User: A helix on the target, the bleomycin resistance protein from Bacillales, presents a glutamine whose amide can both donate and accept hydrogen bonds. How does this 94-residue minibinder meet it?

Target sequence: MKMIAAIPRFPVSLIQESILFYHKMGFEIVYSDSEYAILSMDKVEIHLFKWSETEGISKLVAQSCRIHVKKVEQFYEKYKDMNIIHPNGVLTRQNWGELDFTIIDLDNNAINFFQ

Starting binder: MRRARISAELAGPDATDEDAALVEVEISPVRPDGTEEPGRYVNFLLADGEFRGNGVRLPADREVIRRDPAAILREPAVRAALAARFPDYEFEIA

Co-folded model of the target and the binder:
Amino acid sequence: MKMIAAIPRFPVSLIQESILFYHKMGFEIVYSDSEYAILSMDKVEIHLFKWSETEGISKLVAQSCRIHVKKVEQFYEKYKDMNIIHPNGVLTRQNWGELDFTIIDLDNNAINFFQ
Amino acid sequence: MRRARISAELAGPDATDEDAALVEVEISPVRPDGTEEPGRYVNFLLADGEFRGNGVRLPADREVIRRDPAAILREPAVRAALAARFPDYEFEIA
């Protein structure tokens, strides 16, 4: 038995707008229809699914993940220029040694990039 | 095999955005009596002079596609990508 990968699935209100957002971050479409998108950059894959209000559930519940990267500062400078850095997630050296930062997407999903 | 009509249009927020746009392909299965079932949709990306997504990558002129987005449906790679996703259908351009 062998696990291969973990793939975050993010709820989004508008699939097409979110695809364009993640494309600006460097992601490409592996697959997309009106309800779902599979996006990738390098060996990292993120799935988006269209959230719709159902049976009294009116609020999208945002999700988060961490992505291990090389050259985390270069990612930070790119995404800082897009004004998507989470206000509490600026590039920081943590006391356990990781250097990380956090972005927030159009639906408040968060990605923590770390090295 | 069932028949399906396919069509394409430039879509997404502000289709005039210079950086990127989406091309939405609708796949509408056709019943034996000729009526259409509700469509299914596939998104492709148009960026950096290329048409991409769903296993496709082609050179593409954004202004040509804006004027006639259905032309992309004649590309063999696009037809193959749709067939891989919807293997039970024969496609005809609407």
């Amino acid at each position: 038995m062998k696990m291969i990968a973990a793939i975050p699935r993010f709820p989004v209100s508008l699939i097409q707008e979110s695809i364009l957002f993640y494309h600006k971050m460097g992601f490409e479409i592996v697959y997309s229809d009106s309800e779902y998108a599979i996006l990738s950059m390098d060996k990292v894959e993120i799935h988006l699914f269209k959230w719709s209000e159902t049976e009294g559930i009116s609020k999208l519940v945002a999700q988060s993940c961490r992505i291990h990267v090389k050259k985390v500062e270069q990612f930070y400078e790119k995404y800082k220029d897009m004004n998507i850095i989470h206000p509490n997630g600026v590039l920081t050296r943590q006391n356990w040694g990781e250097l990380d930062f956090t972005i927030i997407d159009l639906d408040n999903n968060a990605i923590n990039f770390f090295q | 095999m069932r028949r399906a009509r396919i069509s394409a249009e430039l879509a997404g927020p502000d289709a005039t955005d210079e950086d990127a746009a989406l091309v939405e392909v609708e796949i509408s299965p056709v019943r034996p009596d000729g009526t259409e079932e509700p469509g299914r949709y596939v998104n492709f990306l148009l960026a950096d002079g290329e048409f991409r997504g769903n296993g496709v990558r082609l050179p593409a002129d954004r202004e040509v596609i804006r004027r006639d987005p259905a032309a992309i449906l004649r590309e063999p790679a696009v037809r193959a990508a749709l067939a891989a996703r919807f293997p039970d259908y024969e496609f005809e351009i609407a």

Expert: That glutamine, Q16, hydrogen-bonds with the binder's E24, N43 and G12 backbone. The site also includes target L20 and H23 on the same helix, and a strand running from E28 to D33, whose backbone bonds with binder N43 and N54. Every structure here, like every gain, loss or lack of change, is a computational estimate rather than a measurement.

User: Binder L45, on strand 3, rests against target H23 and I29. What does L45F do?

Expert: The mutant is predicted to bind far more weakly, and the model cannot place it reliably. A rigid aromatic ring may not fit where leucine does.

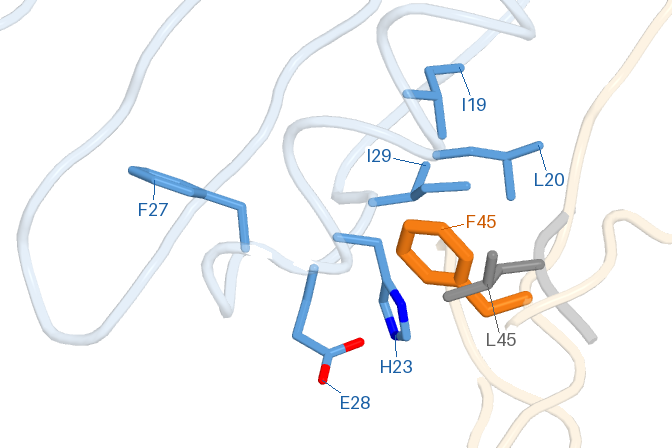
L45F near target H23 and I29, with the old side chain gray, the new one orange and target residues blue. Throughout, dashed lines are the polar contacts of just the one model drawn; the text counts only contacts that most of the models share.

User: What about L45W, replacing the same leucine against target H23 and I29?

Expert: It is computed to be strongly unfavorable, again without a dependable docked structure. Tryptophan is larger still, which is consistent with limited room.

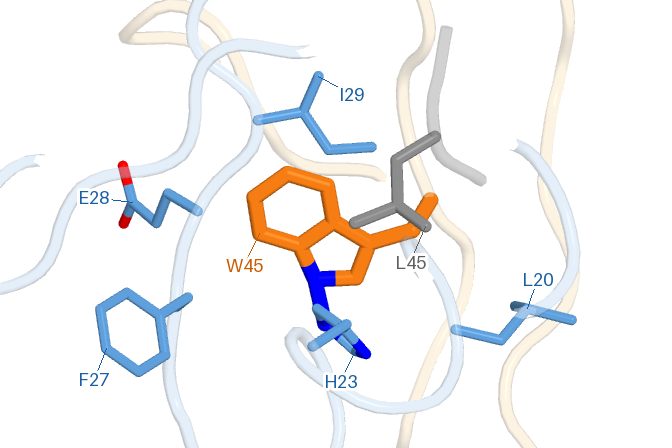
L45W near target L20, H23 and I29.

User: And L45R, putting a flexible, charged chain at that H23 and I29 contact?

Expert: This mutant is expected to be a much weaker binder, and its placement is uncertain. Arginine is also longer than leucine, and may bury a charge besides. The starting design remains the current lead.

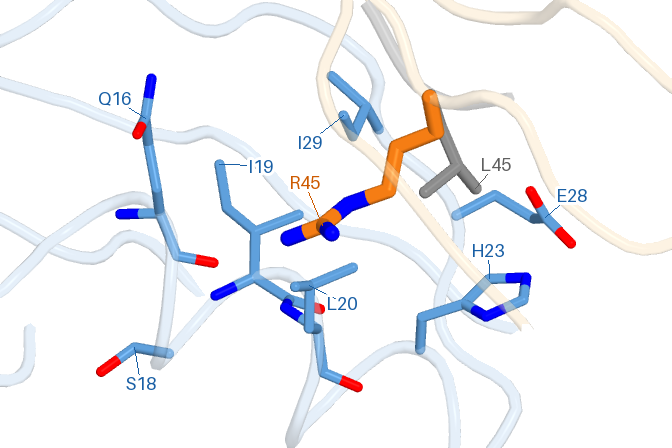
L45R laid onto the earlier design's pose, near target H23 and I29.

User: On strand 2, binder L22 lies against target Q16 and L20. How does L22I fare?

Expert: It is predicted to bind more tightly and becomes the current lead. Isoleucine keeps those contacts and adds target I19. Branching closer to the backbone probably fits this helix face better, and such residues generally suit strands.

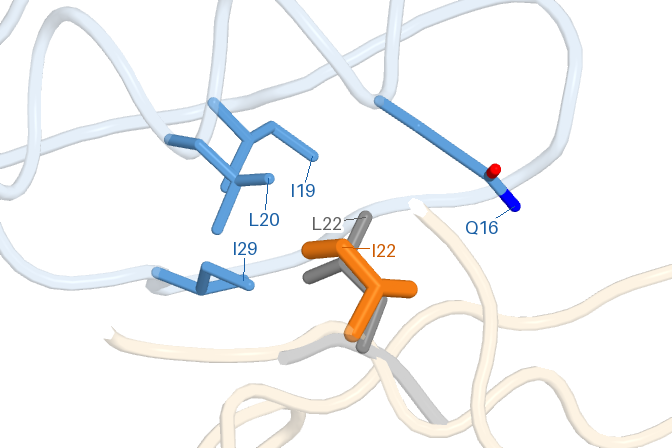
L22I beside target Q16, I19 and L20.

User: Binder A11, on strand 1, only grazes target Q16. What happens with A11T?

Expert: Predicted binding is about the same, so the edit is not kept. Threonine hydrogen-bonds to Q16, but that residue already has partners, and the new bond may only repay the cost of displacing water.

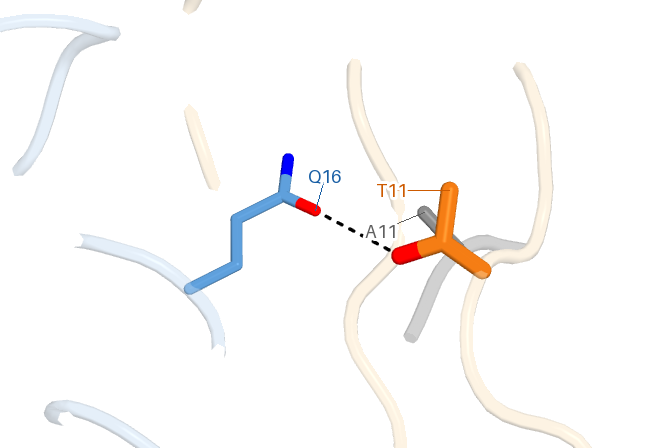
A11T beside target Q16.

User: Binder D19 sits in a loop, with no lasting target contact. What about D19I?

Expert: The edit is computed to be unfavorable and is dropped. Isoleucine makes no lasting contact either, so the interface does not explain the result. Aspartate may simply suit an exposed loop better.

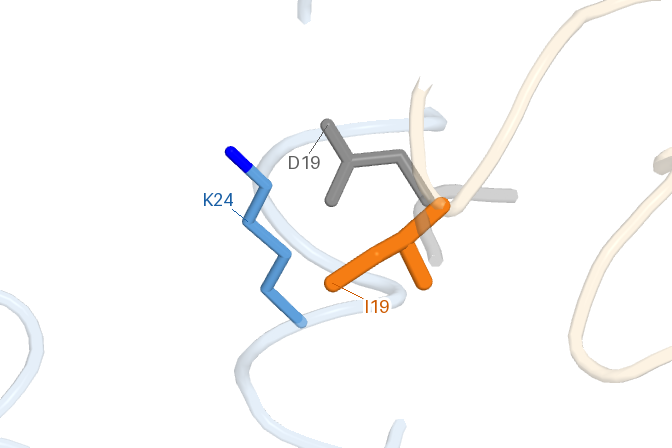
D19I, with target K24 drawn.

User: In the current lead, R85 on helix 3 leans on target Y31, hydrogen-bonds to it and forms a salt bridge with target D33. What does R85I do?

Expert: The mutant is expected to be a stronger binder and takes over as the current lead. Isoleucine gives up both polar interactions but still rests on Y31. A compact nonpolar group may serve that ring better than a flexible arginine, since exposed salt bridges often contribute little.

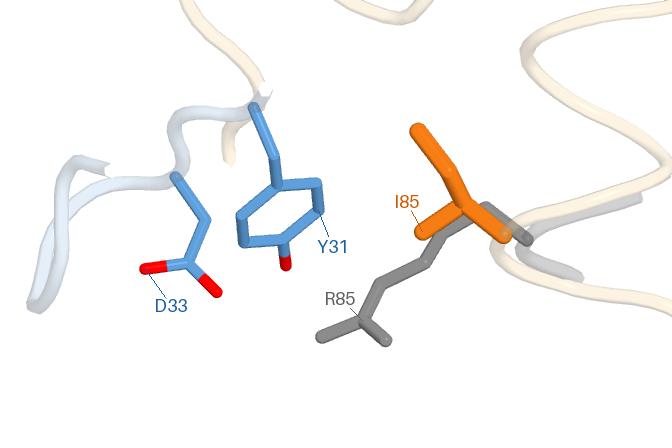
R85I near target Y31 and D33.

User: Binder G53, in a loop, brushes target I29 and V30. How about G53R?

Expert: Binding is predicted to be much weaker, and no trustworthy arrangement emerges, so glycine stays. Any side chain here might crowd the target strand or distort the loop, disturbing the backbone bonds of neighboring binder N54.

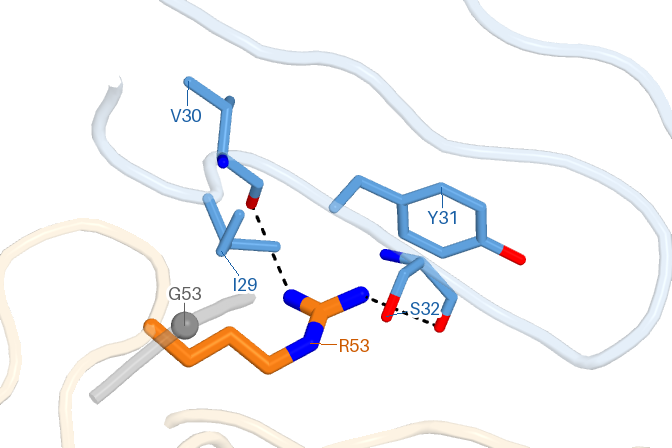
G53R near target I29, V30 and Y31.

User: Binder V42, on strand 3, makes only slight contact with target S32 and D33. What about V42L?

Expert: This edit is computed to be favorable and joins L22I/R85I in the current lead. Leucine settles against target Y31 and D33. Its extra reach probably closes a gap that valine leaves open.

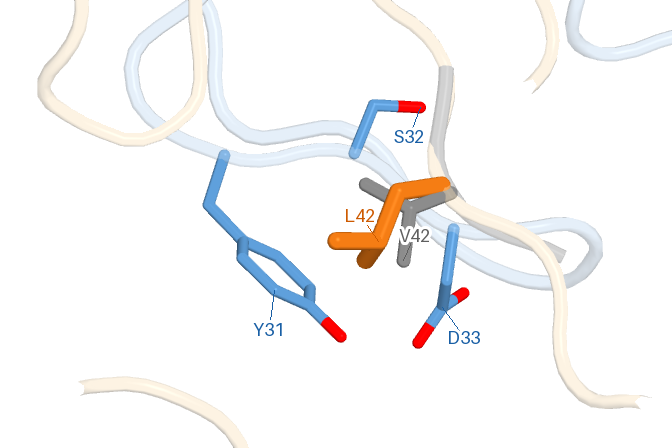
V42L beside target Y31, S32 and D33.

User: The binder's loop residue P13 sits against target E17. What does P13T change?

Expert: Little changes in predicted binding, and proline is retained. Threonine loses the E17 contact and just skims target L20, suggesting that this contact contributes little.

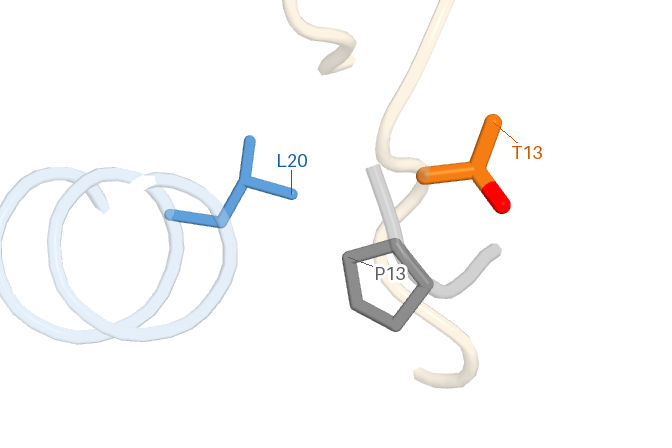
P13T near target L20, with the old binder laid onto the new pose.

User: Binder A47, on strand 3, touches target H23. How does A47R fare?

Expert: It is expected to be a far weaker binder and is set aside. Arginine lies against H23 and hydrogen-bonds to it, but binder R52 no longer nestles against target E28. The added bulk and charge may disturb that neighboring arginine, costing more than the new bond returns.

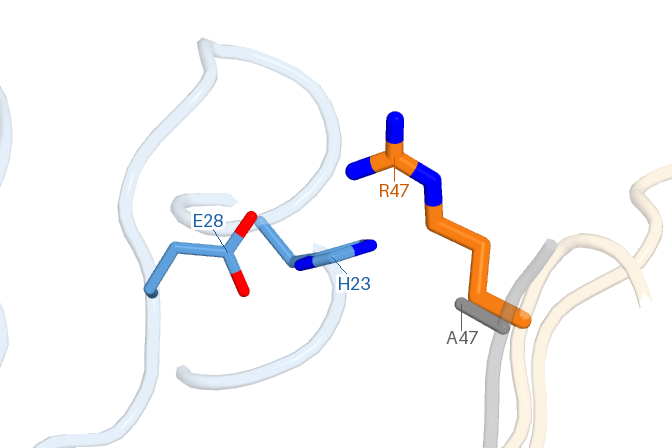
A47R near target H23 and E28.

User: In the current lead, Y41 on strand 3 lightly touches target S32, D33 and S34. What about Y41N?

Expert: The edit is computed to be roughly neutral and is not carried forward. Asparagine's backbone hydrogen-bonds with that of S34, while binder E24 loses its bond to target Q16. The gain and loss may cancel, and the ring itself seems dispensable.

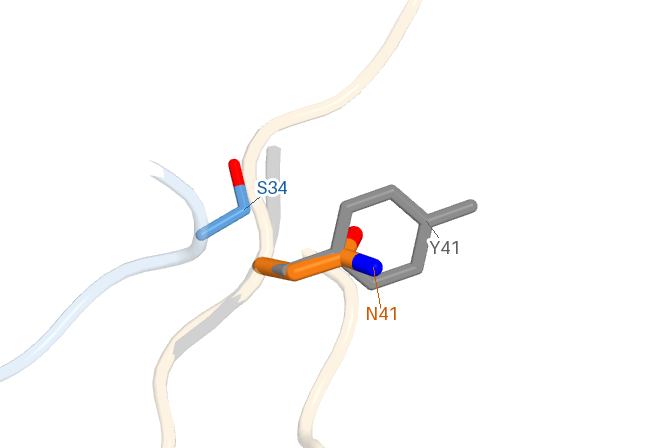
Y41N beside target S34.

User: L45 still meets target H23 and I29. What does L45R do alongside L22I/V42L/R85I?

Expert: Once more it is predicted to bind far more weakly, with no reliable placement, so leucine stays. The edits elsewhere apparently do not make this spot more tolerant of a long, charged chain.

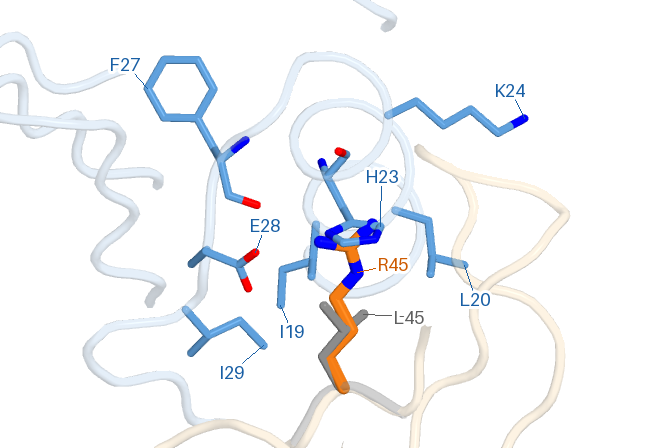
L45R laid onto the earlier design's pose, near target L20, H23 and I29.

User: Binder E24, on strand 2, hydrogen-bonds to target Q16. What happens with E24R?

Expert: The swap is computed to be highly unfavorable and is discarded. Arginine only glances off Q16, and binder L42 loses contact with target D33. Glutamate accepts hydrogen bonds whereas arginine donates them, but Y41N loses the same bond with little predicted effect, so arginine's size or charge probably matters too.

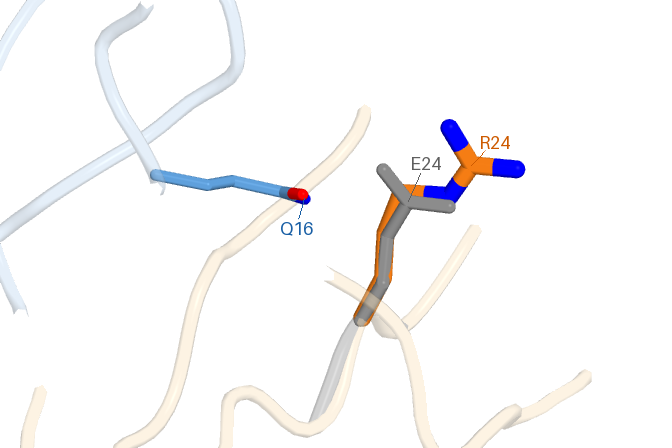
E24R beside target Q16.

User: Binder A20, in a loop, sits just within reach of target L20 and H23. What about A20E?

Expert: The mutant is expected to be a weaker binder, so alanine remains. Glutamate presses against H23 and hydrogen-bonds to it. Binder R52 also gains a bond to H23, and binder Y41 moves against target S34, but binder A47 loses its H23 contact. Losing that contact and partly burying a charge may outweigh the additions.

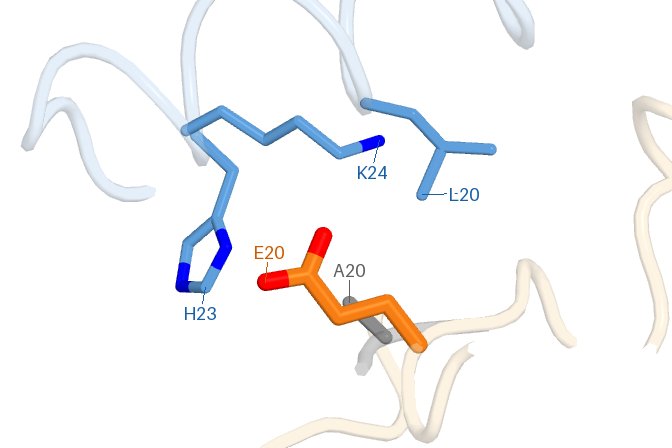
A20E near target L20, H23 and K24.

User: Binder I22 fits against target Q16, I19 and L20. How does I22W fare?

Expert: It is predicted to bind much more weakly, and the model finds no convincing way to seat it. This helix face accommodates leucine and isoleucine, but tryptophan is probably too bulky.

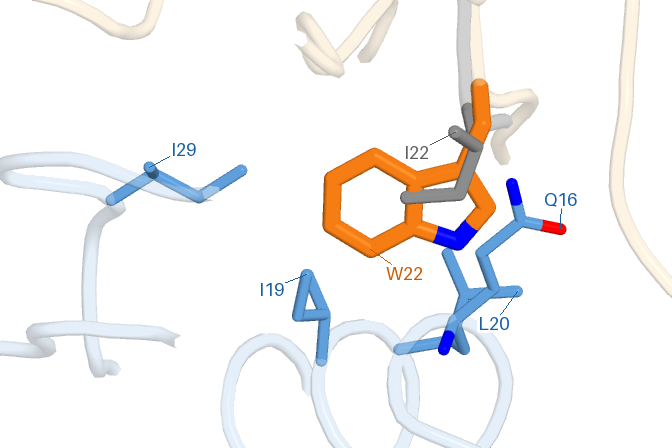
I22W laid onto the earlier design's pose, near target Q16, I19 and L20.

User: Which design comes out best overall?

Expert: The one carrying L22I/V42L/R85I. It is predicted to bind far more tightly than the starting design, with a confidently modelled interface.

Final binder: MRRARISAELAGPDATDEDAAIVEVEISPVRPDGTEEPGRYLNFLLADGEFRGNGVRLPADREVIRRDPAAILREPAVRAALAAIFPDYEFEIA

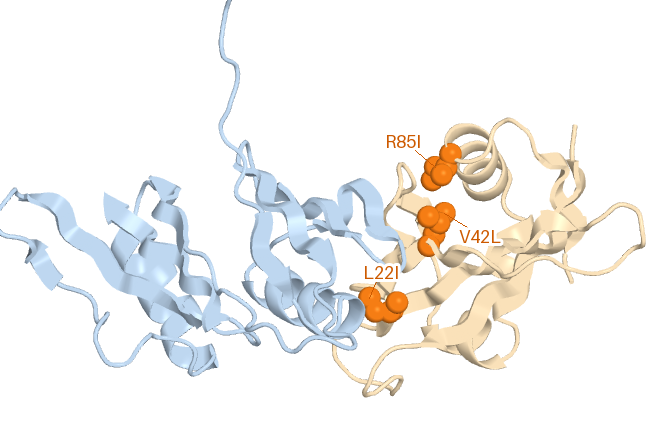
The whole final complex, with the target pale blue, the binder pale orange and side chains that differ from the start as orange spheres.

User: So what does this target want from a binder?

Expert: The predictions favor medium-sized aliphatic side chains, closely fitted. On the helix side, that means isoleucine at binder position 22, against target Q16, I19 and L20, and leucine at 45, against target H23 and I29. Around target Y31, they favor leucine at 42 and isoleucine at 85, even at the price of a salt bridge.

The polar contacts come from binder E24 bonding to target Q16, binder N43 to Q16 and the target strand, binder N54 to that strand's backbone, and binder R52 pairing with target E28. Of these, only E24 is edited, so the others' importance is inferred from the structure.

The predictions favor keeping binder A20, A47 and G53 small and retaining binder D19, while positions 11, 13 and 41 tolerate the edits tried. They argue against large aromatics at 22 and 45, arginine at 24, 45, 47 and 53, and adding long, charged side chains to win a hydrogen bond with target H23.